# Shaping a minibinder against dynein light chain

The surface this binder covers on metazoan dynein light chain is mostly beta strand, offering exposed backbone for hydrogen bonding beside patches of aromatic and aliphatic side chains. The 94-residue minibinder pairs its first and fourth strands with that backbone, while its second strand and helices rest against the surface nearby.

Target sequence: MTESTRKAVVKNVDMAEEMQQDAIDVATQAFEKFNIEKDIAAYIKKEFDKRHGPTWHCIVGRNFGSYVTHETKHFIYFYAGQVAILLFKSG

Starting binder: EEVSLGIAVQRDYGRYYVEIFLGRNSHVLRVSRRKARRFLERQRRVLGDEIVEELIEALEEARPIAIPSIDGRRRVEISREYLREIRRFIEENR

Co-folded model of the target and the binder:
Amino acid sequence: MTESTRKAVVKNVDMAEEMQQDAIDVATQAFEKFNIEKDIAAYIKKEFDKRHGPTWHCIVGRNFGSYVTHETKHFIYFYAGQVAILLFKSG
Amino acid sequence: EEVSLGIAVQRDYGRYYVEIFLGRNSHVLRVSRRKARRFLERQRRVLGDEIVEELIEALEEARPIAIPSIDGRRRVEISREYLREIRRFIEENR
Repeated sequence: MTESTRKAVVKNVDMAEEMQQDAIDVATQAFEKFNIEKDIAAYIKKEFDKRHGPTWHCIVGRNFGSYVTHETKHFIYFYAGQVAILLFKSG
Repeated sequence: EEVSLGIAVQRDYGRYYVEIFLGRNSHVLRVSRRKARRFLERQRRVLGDEIVEELIEALEEARPIAIPSIDGRRRVEISREYLREIRRFIEENR
């Protein structure tokens, strides 16, 4: 990958490596299309529902704290630049 | 009752939000800082003191955290009274 404006750093994860890369790619696409964090989160959630089945939840923001239950192997928490992204599947 | 549960607090440009995930449903509720903190305090009986303290710290210091359950499909046991209180909080702040 050439240098870009949004570096992905995985902070906490329970997810297969291929799906992790998919989450990063979809988030990159979302940032290219939208500037509002709520719209970015909605895009990521909808894309993951399509690709991997419902029901995913996504939070995008600089300042949030969360606790979530999730399906095994379906949780990722990462940064794209200074923006934190939580993506997880609820049973 | 066992449910899939997610609770998040978010601060964005001086605005405060409580986000609640109950099963397949999500709710994003704009609330005052005081109401957000009070809501978190009431979660101690379900989430435990350590998790609630981390969420309060995240809210006050604007430090992002995401705490997962460990074993996917994990659900929490909650009382009917707790569920009614959560649903009422959602309706009152919708």

Every structure here is a prediction, and each effect on binding is computed from the modelled interface rather than measured. Target residues are marked as such, and all others belong to the binder.

## 1. Q10T + R24T + S69N + V76Q

Gln10 hydrogen-bonds to the backbone of target Val60, Arg24 meets target Thr55, Ser69 pairs with target Val68, and Val76 grazes target Tyr67 and Thr69. What comes of replacing all four?

The combination is expected to hurt, so the start remains the running best. Asn69 adds a hydrogen bond to target Thr69, but Arg74 loses its own, and Thr10 no longer bonds to target Val60. The losses may outweigh the gain.

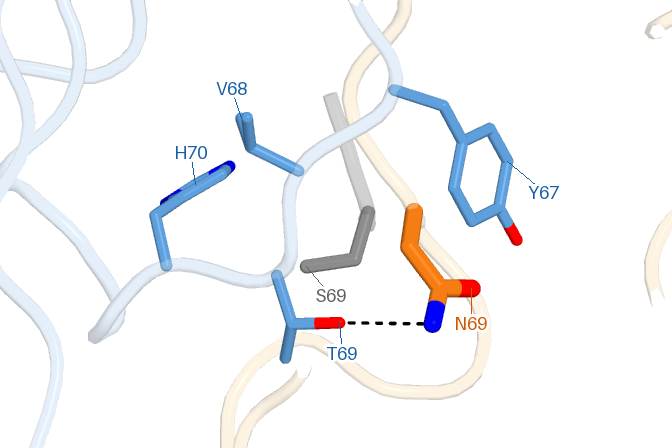
S69N beside target Tyr67, Val68, Thr69 and His70, with the old side chain gray, the new one orange and target residues blue. In every panel, a dashed line is a polar contact in that particular model; some don't hold up in repeat predictions, and the text doesn't count them.

## 2. D12R + A58S

Asp12, in the first strand, lies near target Glu37, and Ala58, in the second helix, brushes target Gly65. How do arginine and serine fare?

They are predicted to stabilize the complex, and both are carried forward. Ser58 hydrogen-bonds to the backbone of target Gly65, while Arg12 removes a like-charge pairing but hardly reaches target Glu37. Either change could explain the gain.

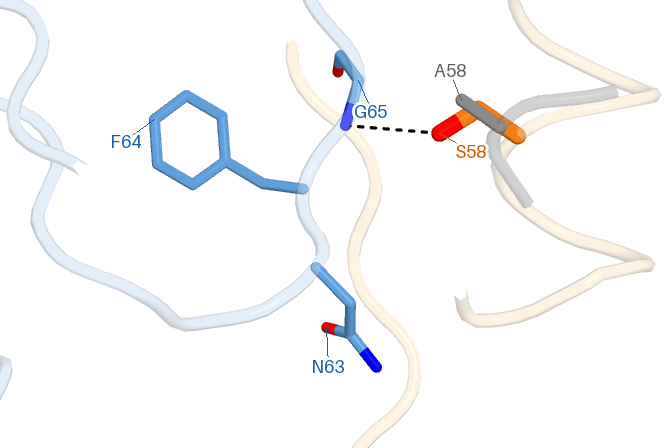
A58S beside target Asn63, Phe64 and Gly65.

## 3. F21Y + S26Q + L55P

Phe21, in the second strand, nestles against target His57, Ile59 and Phe88. Ser26 skims target His57, and helical Leu55 covers target Gly65 and Ser66. What happens when all three change?

Affinity is expected to fall sharply, and the changes are dropped. The binder shifts, Tyr21 loses target Phe88, and Gln26 and Pro55 make no lasting contact. Proline may disturb the helix, and the added hydroxyl may suit the largely nonpolar patch poorly.

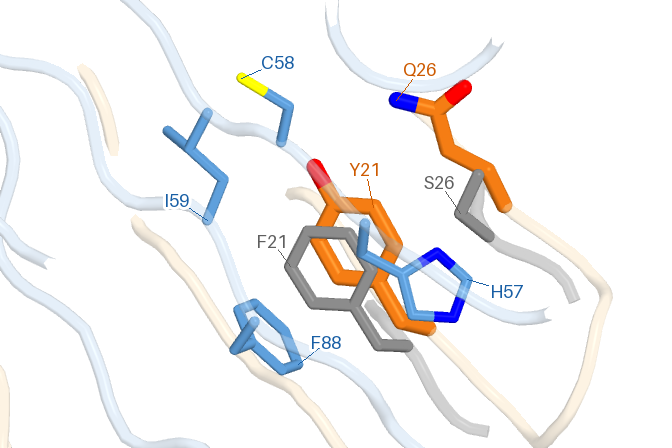
F21Y and S26Q with target His57, Ile59 and Phe88.

## 4. L5K + V9L + R12I

Along the first strand, Leu5 and Val9 pair with target Thr69 and Gly65, and Arg12 just reaches target Glu37. Do their side chains matter?

This step is predicted to destabilize the complex greatly and is not kept. The backbone pairing survives and Lys5 meets target Ser90, but Ile12 has no steady partner. The Gly23–Arg24 loop also lets go of target Thr55, His57 and Ser90, suggesting an indirect cost.

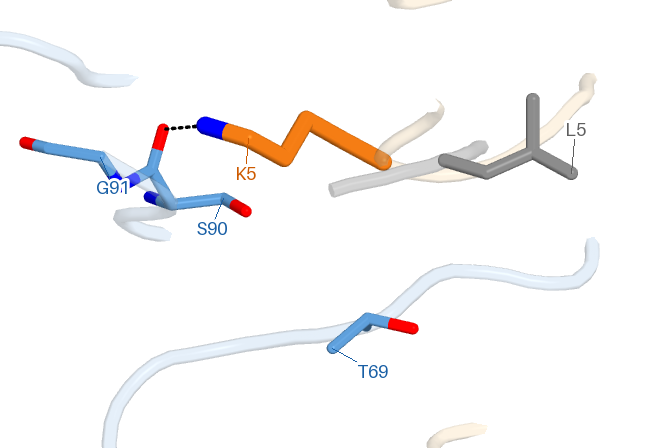
L5K near target Thr69, Ser90 and Gly91.

## 5. L5T + F21T + I65V

Leu5 pairs with target Thr69, Phe21 covers the patch around target Ile59, and Ile65, in the fourth strand, lightly contacts target Phe64, Gly65 and Tyr77. What do smaller side chains do?

They are expected to hurt badly, leaving the running best unchanged. The binder cannot be placed reliably, so no new contacts can be read. Losing the Phe21 ring is a plausible cause, though it is not isolated.

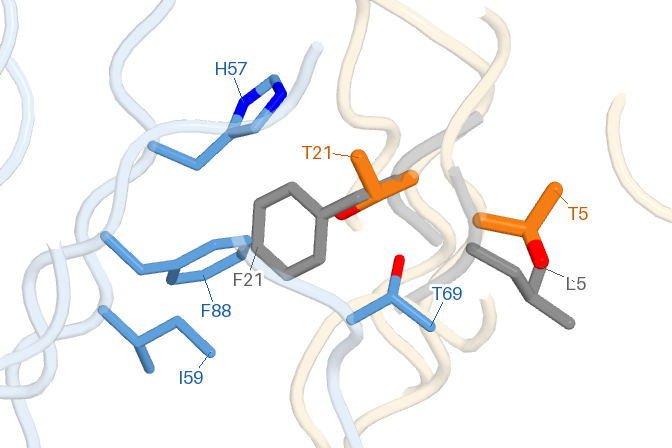
F21T and L5T laid onto the earlier design's pose, with target His57, Ile59, Thr69 and Phe88.

## 6. I7Y + P68Q + I70V

Ile7 pairs with target Tyr67. In the fourth strand, Pro68 grazes that same tyrosine and Ile70 leans on it. How does the complex respond?

A large reduction in affinity is predicted, and the set is discarded. Gln68 hydrogen-bonds to target Asn12 and His70, and Tyr7 stays paired. However, Val70 leaves target Tyr67 and Leu5 loses its pairing with target Thr69, which the new polar contacts apparently cannot offset.

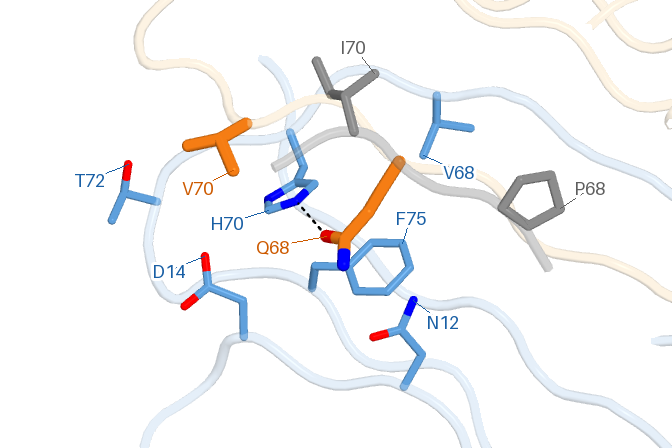
P68Q and I70V near target Asn12, His70, Thr72 and Phe75, with the old binder laid onto the new pose.

## 7. P64L + P68E + R73P + R74S

Pro64 sits loosely by target Arg62, Asn63 and Tyr79, Pro68 by target Ser66 and Tyr67, and Arg73 by target His70. Arg74 makes a backbone hydrogen bond with target Thr69. What follows from changing these mostly light contacts?

The changes are predicted to destabilize the complex severely, and none is retained. Leu64 meets target Asn63, Ser74 keeps the backbone bond, and Glu68 and Pro73 make only glancing contact. The contacts do not explain the loss, though moving prolines may alter backbone shape.

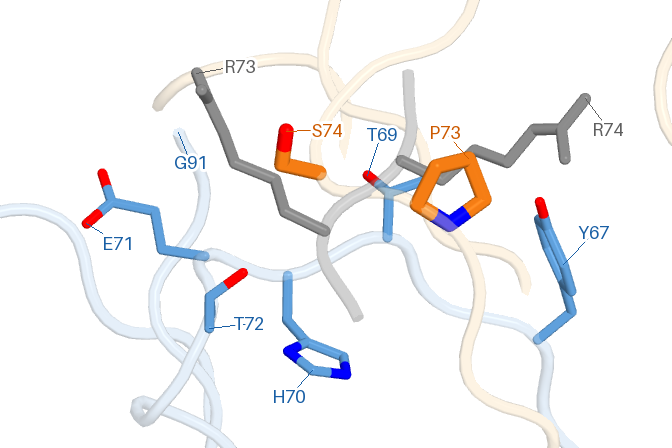
R74S and R73P near target Tyr67, Thr69 and His70.

## 8. A8H + I70N

Ala8 rests against target Ser66, and Ile70 against target Tyr67. How do polar replacements compare?

They are expected to reduce affinity greatly, so the running best stands. His8 reaches target Ile59 and Phe88 and hydrogen-bonds to target Ser66, but Asn70 leaves the tyrosine and the Gly23–Arg24 loop loses its hold. The bulky histidine may displace that loop, or the lost isoleucine contact may be responsible.

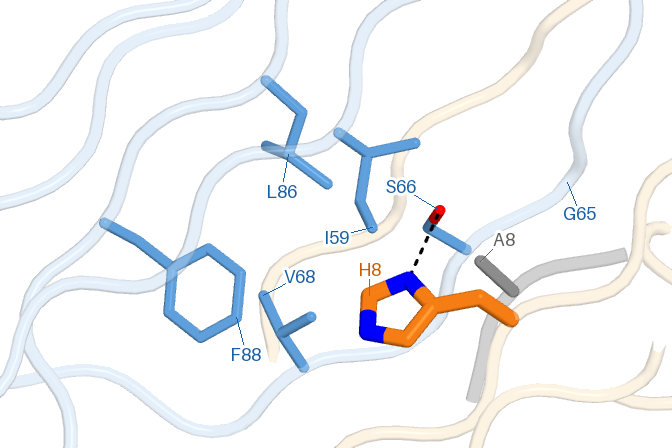
A8H among target Ile59, Ser66, Leu86 and Phe88.

## 9. G23N + R73E

The backbone of Gly23 hydrogen-bonds to target His57 and Ser90, while Arg73 brushes target His70. What is the effect of these loop changes?

The pair is expected to hurt and is set aside. Asn23 keeps the bond to target His57 but not to target Ser90, and Glu73 only skims target Thr69. Glycine may allow a loop shape that asparagine adopts less easily.

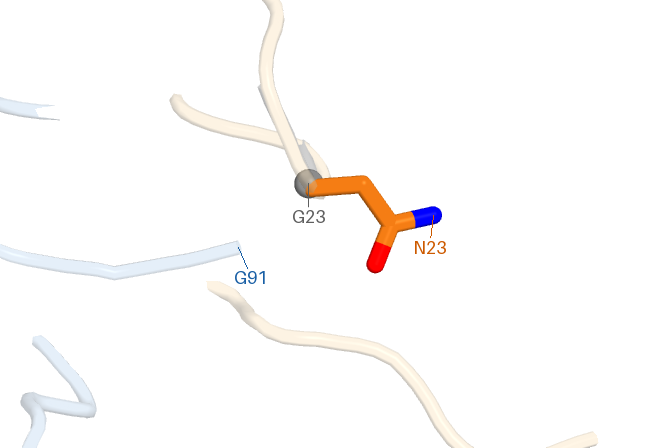
G23N near target Gly91.

## 10. I7H + F21M

Ile7 pairs with target Tyr67, and Phe21 lies against target His57, Ile59 and Phe88. What do histidine and methionine bring?

The prediction is a strongly destabilized complex, and neither change is kept. No dependable arrangement emerges. Flexible methionine may be a poor substitute for a flat ring despite being hydrophobic, although His7 could also be at fault.

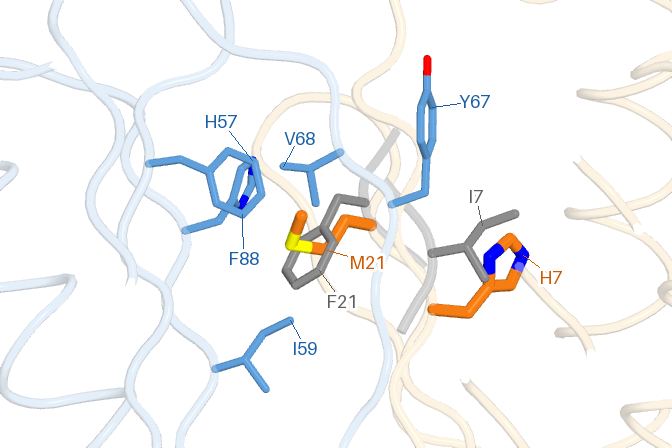
F21M and I7H laid onto the earlier design's pose, with target His57, Ile59, Tyr67 and Phe88.

## 11. F21Q + R73S

Phe21 occupies the same patch, whereas Arg73 scarcely meets target His70. How do neutral polar side chains perform here?

They are expected to hurt greatly and are rejected. Again the binder's placement is uncertain. Since Arg73 makes so little contact, losing the nonpolar ring of Phe21 is the likelier cause.

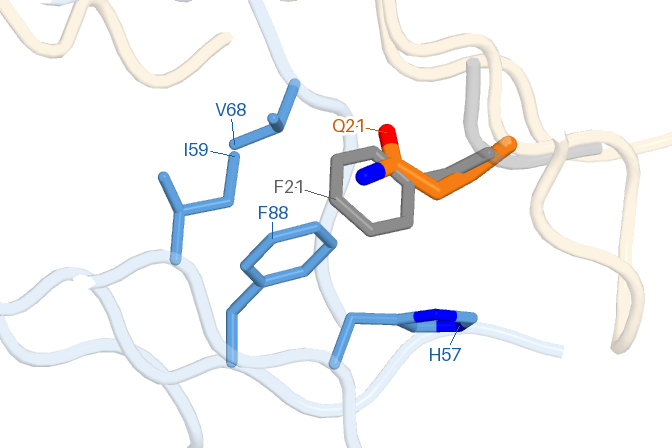
F21Q with target His57, Ile59, Val68 and Phe88.

## 12. I65V + D71E + R74S

Ile65 lightly contacts target Phe64, Gly65 and Tyr77, loop residue Asp71 has no steady partner, and Arg74 bonds through its backbone to target Thr69. What does this combination do?

It is expected to enhance affinity and becomes the running best. Val65 pairs with the backbone of target Phe64 and Ser66, Ser74 keeps its bond, and Glu71 remains free. Elsewhere, Ala62 meets target Asn63 and Arg75 bonds to target Gly91. The smaller valine may let the strand settle closer. I65V and R74S also appear in steps 5 and 7, where their companions may have caused the losses.

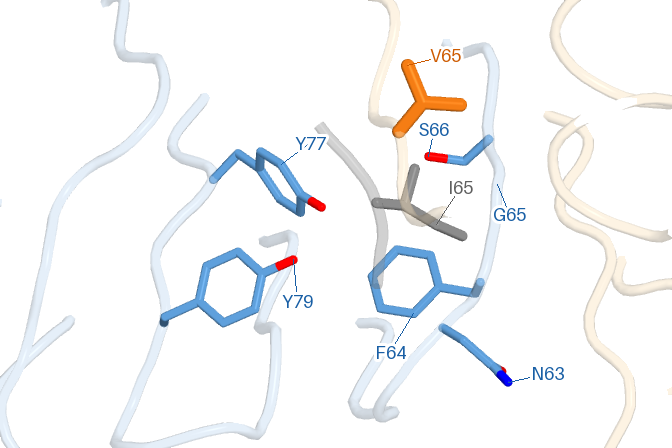
I65V beside target Phe64, Gly65, Ser66 and Tyr77.

## 13. A8N + R12D + A62G + P64V

In the running best, Ala8 touches target Ser66, Arg12 now forms a salt bridge with target Glu37, and loop residues Ala62 and Pro64 meet target Asn63. Where does the balance fall when all four change?

Together they are predicted to stabilize the complex, and all are carried forward. Asn8 hydrogen-bonds to target Ser66 and touches target Ile59. Val64 fits against target Arg62, Phe64, Tyr77 and Ala84, perhaps aided by the flexibility of Gly62. These gains seem to outweigh trading the salt bridge for a like-charge pairing.

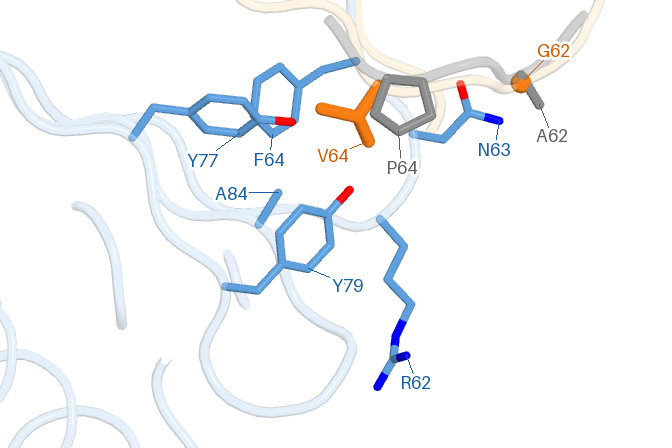
P64V and A62G with target Arg62, Asn63, Phe64, Tyr77 and Ala84.

## 14. I7Y + L55K + P68Y + E71T

Ile7 pairs with target Tyr67, Leu55 covers target Gly65 and Ser66, and Pro68 meets target Phe75. Glu71 now hydrogen-bonds with target His70, Ser90 and Gly91. What results from replacing them?

A steep drop in affinity is expected, so the running best stays. The model finds no trustworthy placement. Burying a lysine, crowding in tyrosines or losing the glutamate's bonds could each contribute.

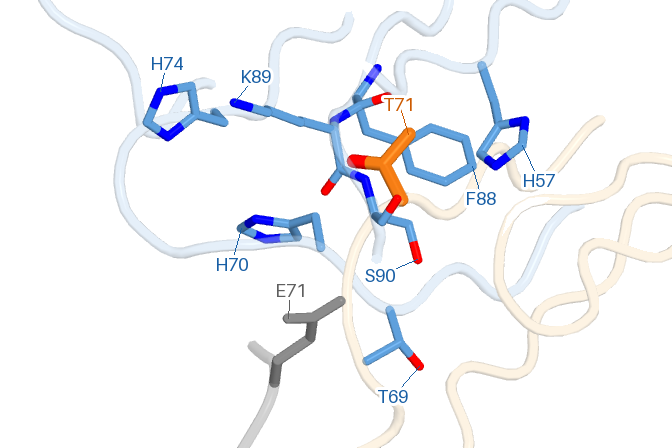
E71T laid onto the earlier design's pose, near target Thr69, His70 and Ser90.

## 15. N8A + R24D + V64L

Asn8 bonds to target Ser66, Arg24 lies against target Thr55 and Gly91, and Val64 sits by target Phe64 and Tyr77. How does this trio of changes fare?

It is predicted to destabilize the complex and is not adopted. Asp24 gains hydrogen bonds to target Thr55 and Ser90, but Ala8 gives up the asparagine's bond and its contact with target Ile59. Leu64 exchanges target Tyr77 for target Asn63 and Tyr79. A poorer fit at position 8 or 64 may be the cause.

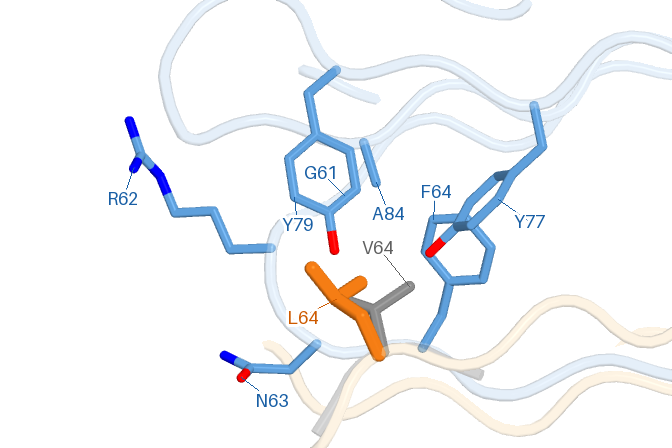
V64L among target Arg62, Phe64, Tyr77, Tyr79 and Ala84.

## 16. V64T + P68A

Val64 contacts target Arg62, Phe64, Tyr77 and Ala84, and Pro68 leans on target Phe75. What do an added hydroxyl and a freer backbone do?

They are expected to reduce affinity, and the running best is unchanged. Thr64 hydrogen-bonds to target Tyr77 and Tyr79, and Ala68 still meets target Phe75, but Ser69 loses its pairing with target His70. The new bonds may not repay the cost of removing water from the hydroxyl, or proline may help hold the strand's shape.

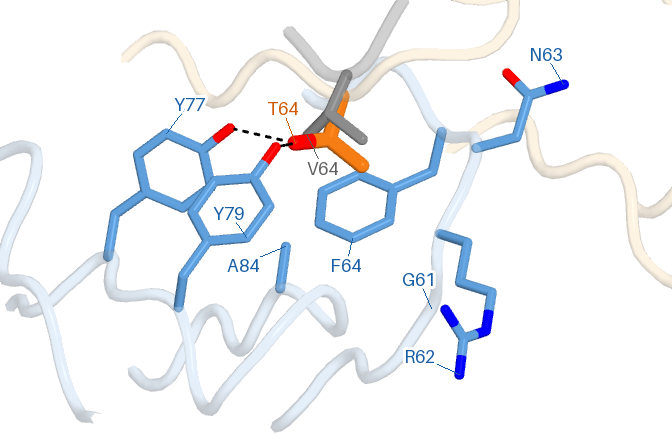
V64T among target Arg62, Phe64, Tyr77 and Tyr79.

## What the predictions favor

The best design overall comes from step 13 and is expected to enhance affinity greatly over the start. It carries A8N + A58S + A62G + P64V + I65V + D71E + R74S, with position 12 back at aspartate.

Final binder: EEVSLGINVQRDYGRYYVEIFLGRNSHVLRVSRRKARRFLERQRRVLGDEIVEELIESLEEGRVVAIPSIEGRSRVEISREYLREIRRFIEENR

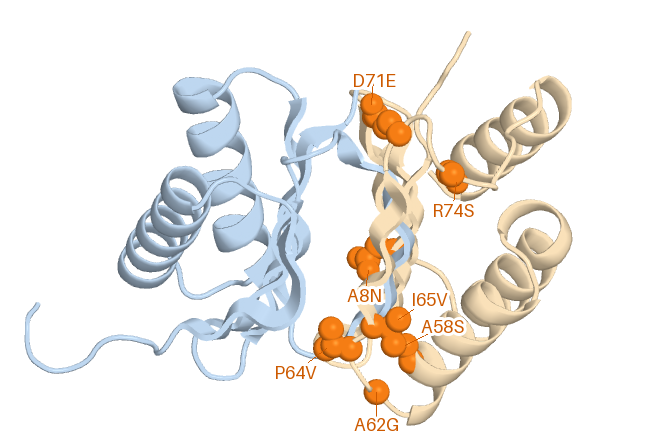
The whole final complex, with the target pale blue, the binder pale orange and side chains that differ from the start as orange spheres.

The predictions favor an interface built on backbone pairing, with binder positions 5, 7, 9 and 11 on one side of the target's Asn63–His70 strand and positions 65, 67, 69 and 71 on the other. No change is tested alone, so side-chain preferences are inferences. The clearest is phenylalanine at 21, against target His57, Ile59 and Phe88, since every variant replacing it is predicted to bind far more weakly.

The models also favor valines at 64 and 65, leucine at 55, proline at 68 and isoleucines at 7 and 70. Polar groups appear to fit where a partner is within easy reach: Asn8 at target Ser66, Ser58 at the backbone of target Gly65, and Glu71 at target Ser90. Charge matching at 12 seems dispensable. The predictions argue against proline or lysine at 55, against disturbing the Gly23–Arg24 loop, and against adding side-chain hydrogen bonds at the expense of strand pairing or nonpolar contact.